Side-chain recognition at a barnacle C-type lectin

The target was a C-type lectin domain-containing protein from Amphibalanus amphitrite: MKNPQHDRAALLCPDSNWVATGDGDCYLPLPGDLFKTTAEDAEVACRDFEPTATLPEVHNYEDQLTLDQLADGLAVWLGLYRDSEYDPWFWPSSNVSYYRWATDNPDEDIFLGDCAYTKDGYWYNMDCVNSTFSVVCFTTDEALEE

The starting design was an 83-residue minibinder: SIEGMSPEERRKVRLKQIEEIKAFMEEKLDEKLKKTESEELKEKIIEKMGQLYEWIVDQLLNDIKFELDVGKPLVITLLKLLN

Structure prediction before any mutation:
């Protein structure tokens, strides 16, 4: 798929409340501890704000720094997931090629630990349906154009 | 957006928006409480809605980029999460 960079009318986050990074990425941090929820419910909440939205992806160190700044010291869900402990990790948009797992993570002692959150620059796996963390929603100008 | 307004115009608009979000939240809170039987859950809903109101007011008064277009969906989303 091509991204015709020069036709970015603007882009292009859904509205002015989203934080634009200038390279087509858009983030919406939800109010810190008020919106702590499960990864599953966080995805639903983000899609209520914007149908193309997912939980954030981290593909390089700059993405991690951006997310750390928006998280403001809180633990925040990533869009990172796997189907089981025997399957690879994925982002909604792609395979994973950049990793920031904390020491001893992913921790396979965590039951059904097939989702992940980030805190202070590192990633931790956790269950998708019981544990709760803060939410930042994510979309891209490319996704918004579809 | 209020970015192009004078400080006096911004304040006037923001006070109006505070009145608007307060009325919206009272309406949605009332609707939710009528459907809620547990007194413990009612207390949690009231507490969380109060915290969200204070947060939204703080954004309206201190962040010129904040818009009610996000504030109202936040109210709806928070109420969906409280069950």
């Amino acid at each position: 798929m091509k991204n015709p960079q020069h036709d970015r009318a603007a882009l292009l986050c859904p509205d002015s409340n989203w934080v634009a990074t200038g390279d087509g990425d858009c983030y919406l941090p939800l109010p810190g501890d008020l919106f702590k929820t499960t990864a599953e419910d966080a995805e639903v909440a983000c899609r209520d704000f914007e149908p193309t939205a997912t939980l954030p992806e981290v593909h390089n160190y700059e993405d991690q720094l951006t997310l750390d700044q928006l998280a403001d010291g809180l633990a925040v869900w990533l869009g990172l997931y796997r189907d089981s402990e025997y399957d690879p990790w994925f982002w909604p948009s792609s395979n994973v090629s950049y990793y920031r797992w904390a020491t001893d993570n992913p921790d396979e002692d965590i039951f059904l630990g097939d989702c992940a959150y980030t805190k202070d620059g590192y990633w931790y796996n956790m269950d998708c349906v019981n544990s709760t963390f803060s939410v930042v929603c994510f979309t891209t100008d490319e996704a918004l154009e579809e | 957006s209020i970015e192009g307004m004078s400080p006096e115009e911004r304040r006037k608009v923001r006070l109006k928006q505070i009145e608007e979000i307060k009325a919206f939240m009272e309406e949605k809170l009332d609707e939710k409480l009528k459907k809620t039987e547990s007194e413990e859950l009612k207390e949690k809903i009231i507490e969380k809605m109060g915290q969200l109101y204070e947060w939204i007011v703080d954004q309206l008064l201190n962040d010129i980029k904040f818009e009610l277009d996000v504030g109202k969906p936040l109210v709806i989303t928070l109420l969906k999460l409280l069950n």

The site combined a hydrophobic surface with a polar rim. Target helices supplied L34, F35, A45, F49 and the acidic D41 and D48, a strand supplied L28, and loops added S16, N17, L30, P31 and T37. The binder met it with its second and third helices and the loop between them. All structures and outcomes here were computed, and none was measured in a laboratory. Each candidate was made from the running best, initially the starting design.

The first candidate combined L52Y, F66Y and V70R. Binder L52, in the second helix, lay against target L34 and F35. Loop residue F66 grazed target N17, on which V70 of the third helix rested. Predicted affinity fell sharply. No reliable bound arrangement emerged, so no single swap could be blamed.

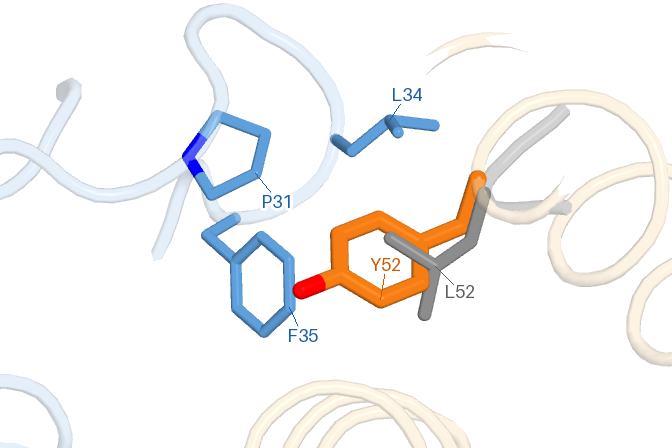
L52Y overlaid on the earlier pose, with the old side chain gray, the new one orange, and target P31, L34 and F35 blue. In every panel, a dashed line is a polar contact in that particular model; some don't hold up in repeat predictions, and the text doesn't count them.

Next, L74K replaced a third-helix leucine nestled among target P31, F35 and F49. The result was a large fall in predicted affinity. The binder could not be placed with confidence, probably because this nonpolar patch offered nothing to compensate a buried charge.

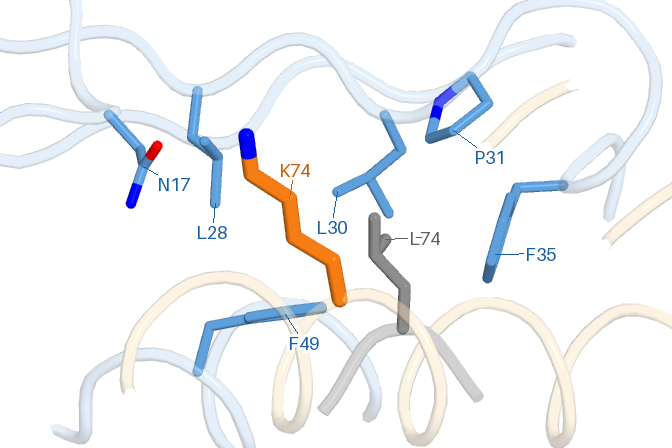
L74K overlaid on the earlier pose, near target P31, F35 and F49.

L52F, K65R and F66V altered the leucine on target L34 and F35 and two loop residues skimming the target's S16–N17 edge. Predicted affinity dropped steeply. With no dependable pose, the effects of the helix and loop swaps could not be separated.

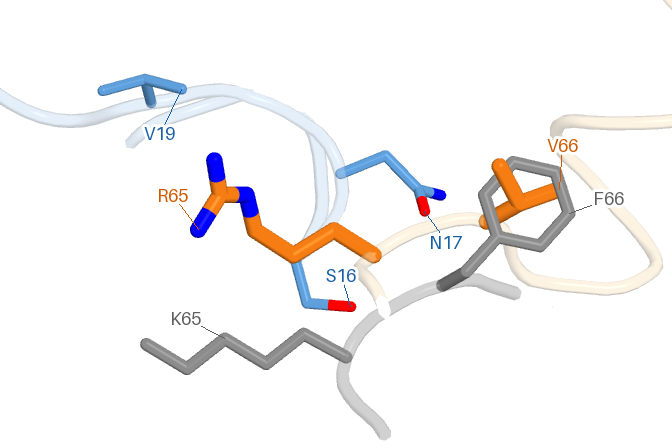
K65R and F66V overlaid on the earlier pose, beside target S16, N17 and V19.

Another candidate carried Q51M, E67L and L78I. Binder Q51 touched target L34, L78 touched target F35, and E67 hydrogen-bonded to target S16 and, through backbone, N17. Predicted affinity fell far, and the binder's placement became uncertain. Removing a polar loop side chain may have contributed.

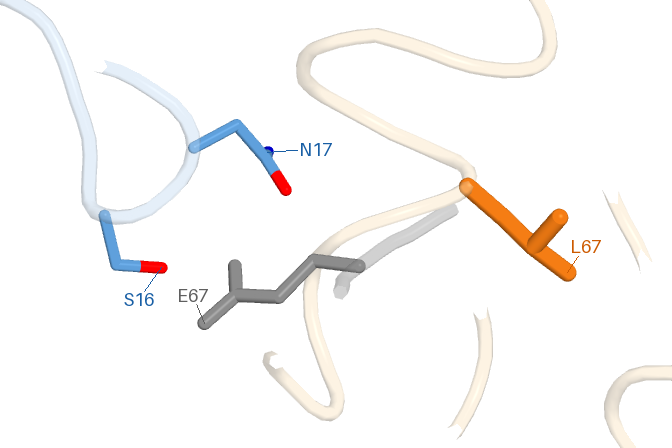
E67L overlaid on the earlier pose, beside target S16 and N17.

V70F enlarged a third-helix valine that had rested only on target N17. Predicted affinity rose greatly, making this the running best. The phenylalanine kept that contact and reached target L28 and F49. Covering more hydrophobic surface apparently outweighed the loss of binder E67's backbone hydrogen bond to target N17.

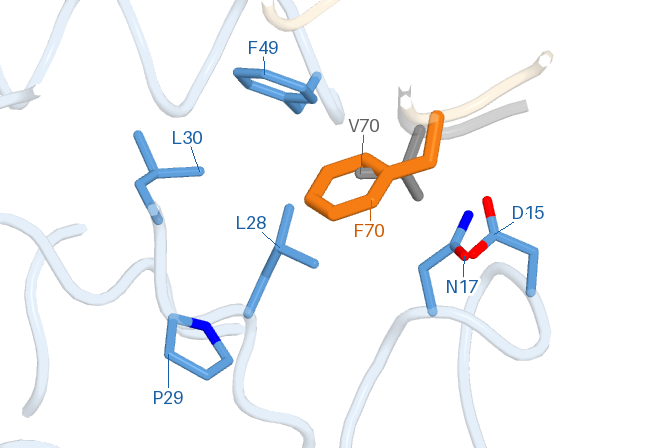
V70F with target N17, L28 and F49.

With F70 in place, L52V shortened the leucine lying on target L34 and F35. A steep fall in predicted affinity followed. Valine only brushed L34 and was probably too short to fill the space, a loss not offset by a new contact between binder L81 and target D41.

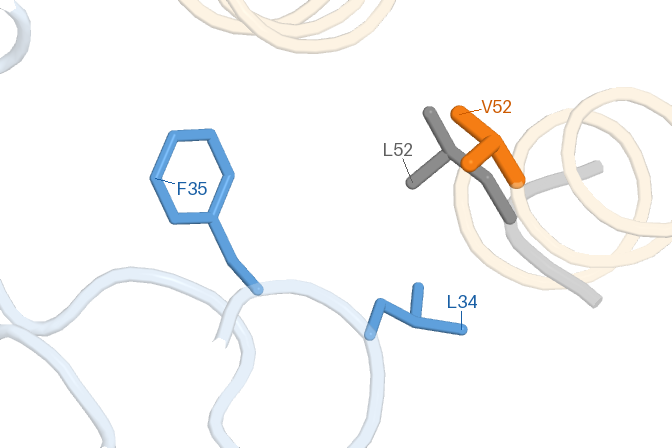
L52V with target L34 and F35.

Q51E, F70Y and K80Q came together. Binder Q51 touched target L34, F70 spanned target N17, L28 and F49, and K80 formed a salt bridge with target D48. Predicted affinity fell. E51 and Y70 preserved their packing, and Y70 added a hydrogen bond to the backbone of target P29, but Q80 hardly reached D48. The missing salt bridge was a plausible, unproven cause.

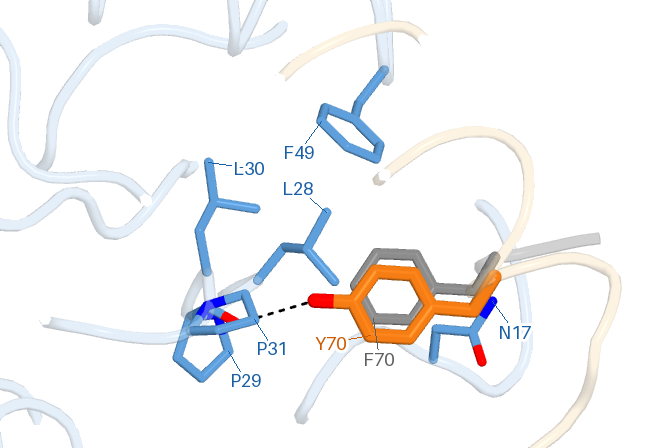
F70Y with target N17, L28, P29 and F49.

L52Q, T77V and K80H changed the leucine on target L34 and F35, a third-helix threonine on target F35 and F49, and the lysine paired with target D48. Predicted affinity sank heavily, with no trustworthy pose. Lost hydrophobic packing or charge pairing could have been responsible, but no swap was isolated.

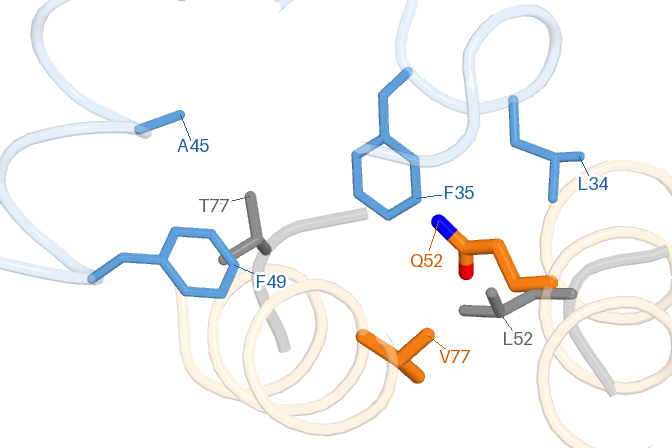
T77V and L52Q overlaid on the earlier pose, with target L34, F35, A45 and F49.

W55Y exchanged the second-helix tryptophan on target P31 for a smaller aromatic residue. This lowered predicted affinity. Tyrosine still met P31, but binder L52 lost touch with target F35. Aromatic rings stack well on proline, and the broader tryptophan may have seated the helix better.

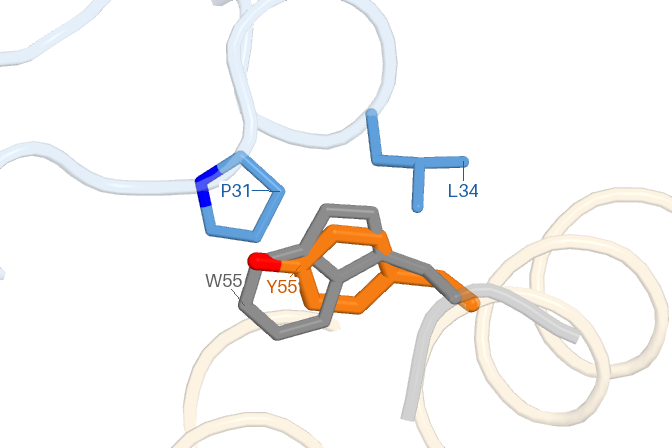
W55Y with target P31 and L34.

Q51Y, K65N and D69Y replaced the glutamine on target L34, a lysine grazing target S16 and N17, and an aspartate grazing N17. Predicted affinity declined. Y51 stayed on L34, the other new residues made only glancing contact, and binder L74 left target P31. The added rings seemed to gain little useful packing.

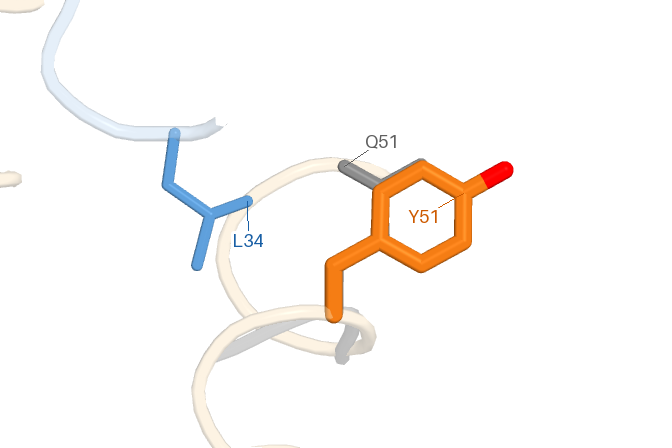
Q51Y with target L34.

E67T changed a loop glutamate that by then only skimmed target S16 and N17. Predicted affinity held about level, and the swap was not kept. Threonine made backbone and side-chain hydrogen bonds with N17, while binder F70 gained target L30. Such bonds may have done little more than replace bonds to water.

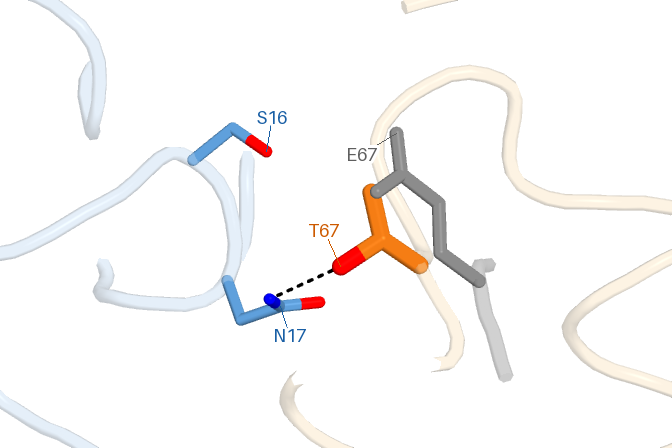
E67T with target S16 and N17.

T77P put proline in place of the threonine against target F35 and F49. Predicted affinity plunged, and no convincing complex remained. Proline lacks a backbone amide hydrogen and probably disrupted the third helix.

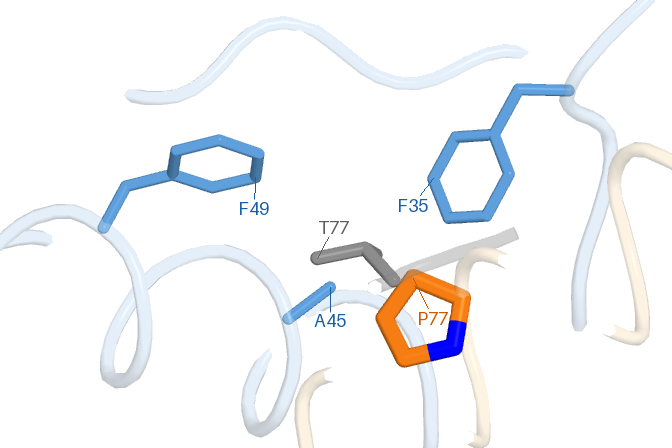
T77P with target F35, A45 and F49.

T77D gave the same threonine's place, on target F35 and F49, to aspartate. The fall in predicted affinity was large and the pose uncertain. A carboxylate was likely unsuited to these aromatic rings and to the nearby acidic target D48.

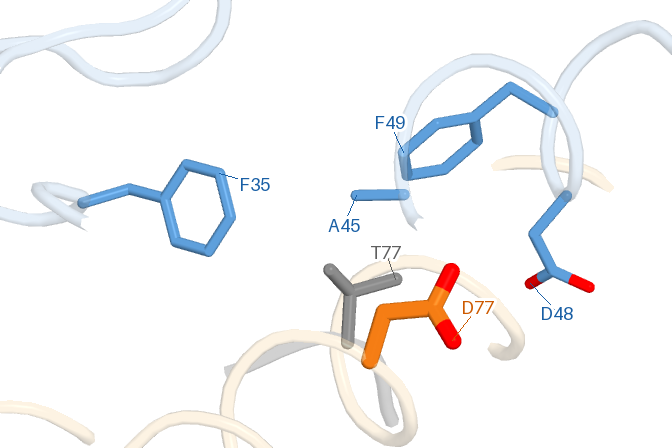
T77D with target F35, A45, D48 and F49.

L78V trimmed a third-helix leucine touching target F35. Predicted affinity fell far below that of the running best. Valine still met F35, but binder Q51, L52 and L81 lost target L34, F35 and T37, respectively. Binder F70 gained target L30, and L81 found target D41. The shorter, beta-branched side chain seemed to shift how both helices sat.

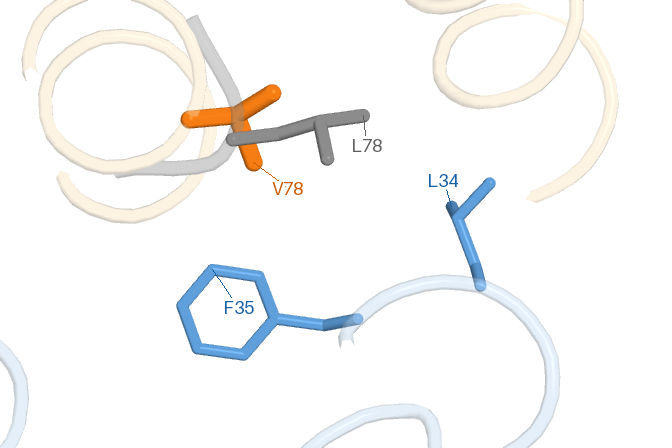
L78V with target L34 and F35.

W55F, F70Y and L74R altered the ring on target P31, the ring on target N17, L28 and F49, and the leucine among target P31, F35 and F49. Predicted affinity dropped greatly, leaving no reliable pose. Given the L74K result, a charge at position 74 was the leading suspect.

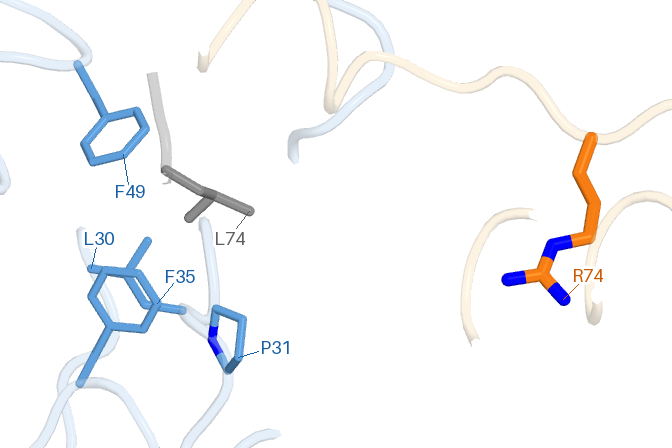
L74R overlaid on the earlier pose, with target L30, P31, F35 and F49.

The next candidate joined K44E, E67T and T77V. Binder K44, in the second helix, had no lasting target contact, E67 skimmed target S16 and N17, and T77 lay on target F35 and F49. Predicted affinity rose, and all three swaps entered the running best. V77 added target A45, T67 hydrogen-bonded to target N17, and E44 still had no steady partner. Binder K65 settled against target S16, and F70 against target L30. Since E67T alone had been neutral, valine's methyl in place of a hydroxyl was an attractive explanation, although K44E or a joint effect remained possible.

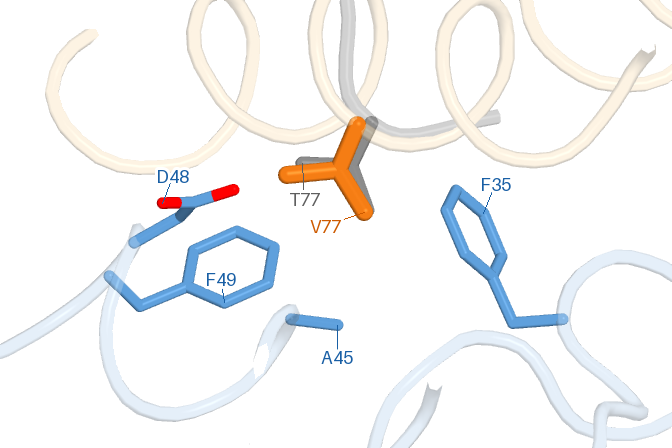
T77V with target F35, A45, D48 and F49.

K48L, F66I and F70Y followed. Binder K48 leaned on target L34, F66 grazed target N17, and F70 covered target N17, L28, L30 and F49. Predicted affinity fell markedly. L48 scarcely met L34, Y70 lost L30, and the binder loop lost its packing on target S16 and its backbone hydrogen bonds to S16 and N17. The cost was perhaps spread over several places.

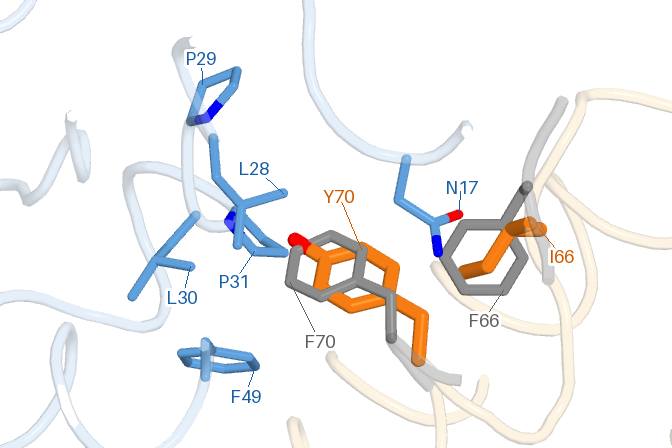
F70Y and F66I with target N17, L28, L30 and F49.

P73K replaced a third-helix proline resting on target F49. Predicted affinity went up, and this candidate became the running best. Lysine kept F49 and hydrogen-bonded to the backbone of target D48, though binder L52 lost target F35 and F70 lost target L30. Its long aliphatic stem and charged tip probably suited this boundary between aromatic and acidic surface.

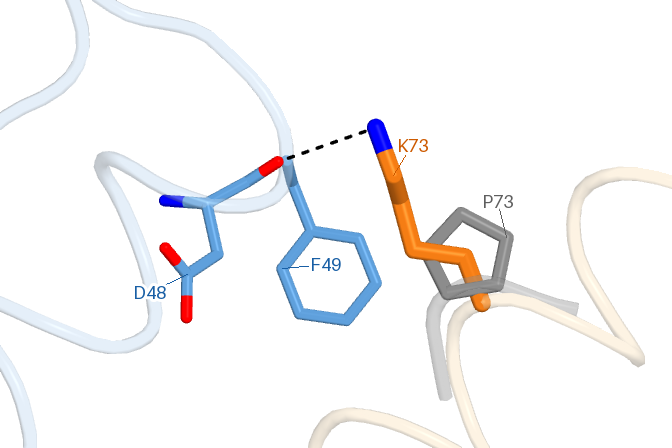
P73K with target D48 and F49.

V77W enlarged the valine set among target F35, A45 and F49. Predicted affinity fell. Tryptophan left F35, lay along target V44, A45, D48 and F49, and hydrogen-bonded to D48. Binder L52 and F70 regained their lost contacts, but K73 lost its hydrogen bond and K80 its salt bridge to target D48. The bulky ring apparently displaced better interactions than it supplied.

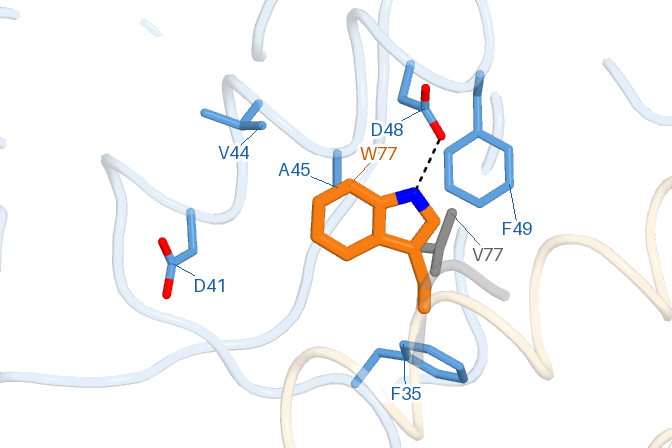
V77W with target F35, V44, A45, D48 and F49.

The best design overall carried K44E, E67T, V70F, P73K and T77V, with a confidently modelled interface and predicted affinity far above the start: SIEGMSPEERRKVRLKQIEEIKAFMEEKLDEKLKKTESEELKEEIIEKMGQLYEWIVDQLLNDIKFTLDFGKKLVIVLLKLLN

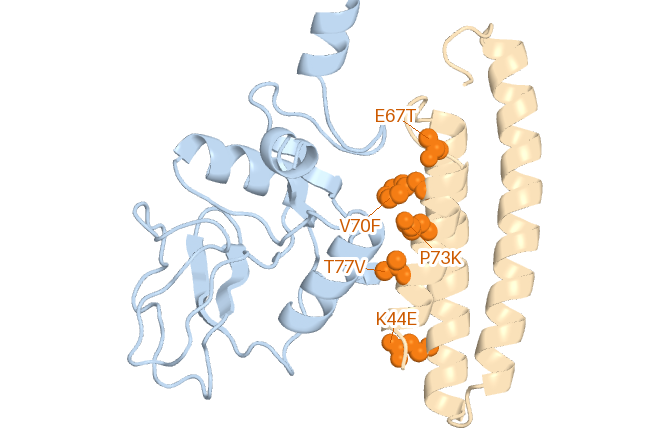
The final complex, with the target pale blue, the binder pale orange, and side chains differing from the start as orange spheres.

The predictions favored a closely fitted hydrophobic face on the binder's third helix: phenylalanine at 70 reaching target L28 and F49, leucine at 74 among target P31, F35 and F49, and leucine at 78 on F35. Position 77 suited a compact, uncharged residue, with valine in the best design. On the second helix, they favored leucine at 52 against target L34 and tryptophan at 55 against target P31.

Around this core, the favored design placed lysines at 73 and 80 beside target D48 and hydrogen-bonded its loop to target S16 and N17, although extra loop bonds alone brought no clear predicted gain. The predictions argued against positive charge at 74, shortening either leucine 52 or 78 to valine, and proline, aspartate or tryptophan at 77. Tyrosine at 70 and replacements of K80 appeared only in poorer candidates, but always alongside other swaps, so the case against them was weaker.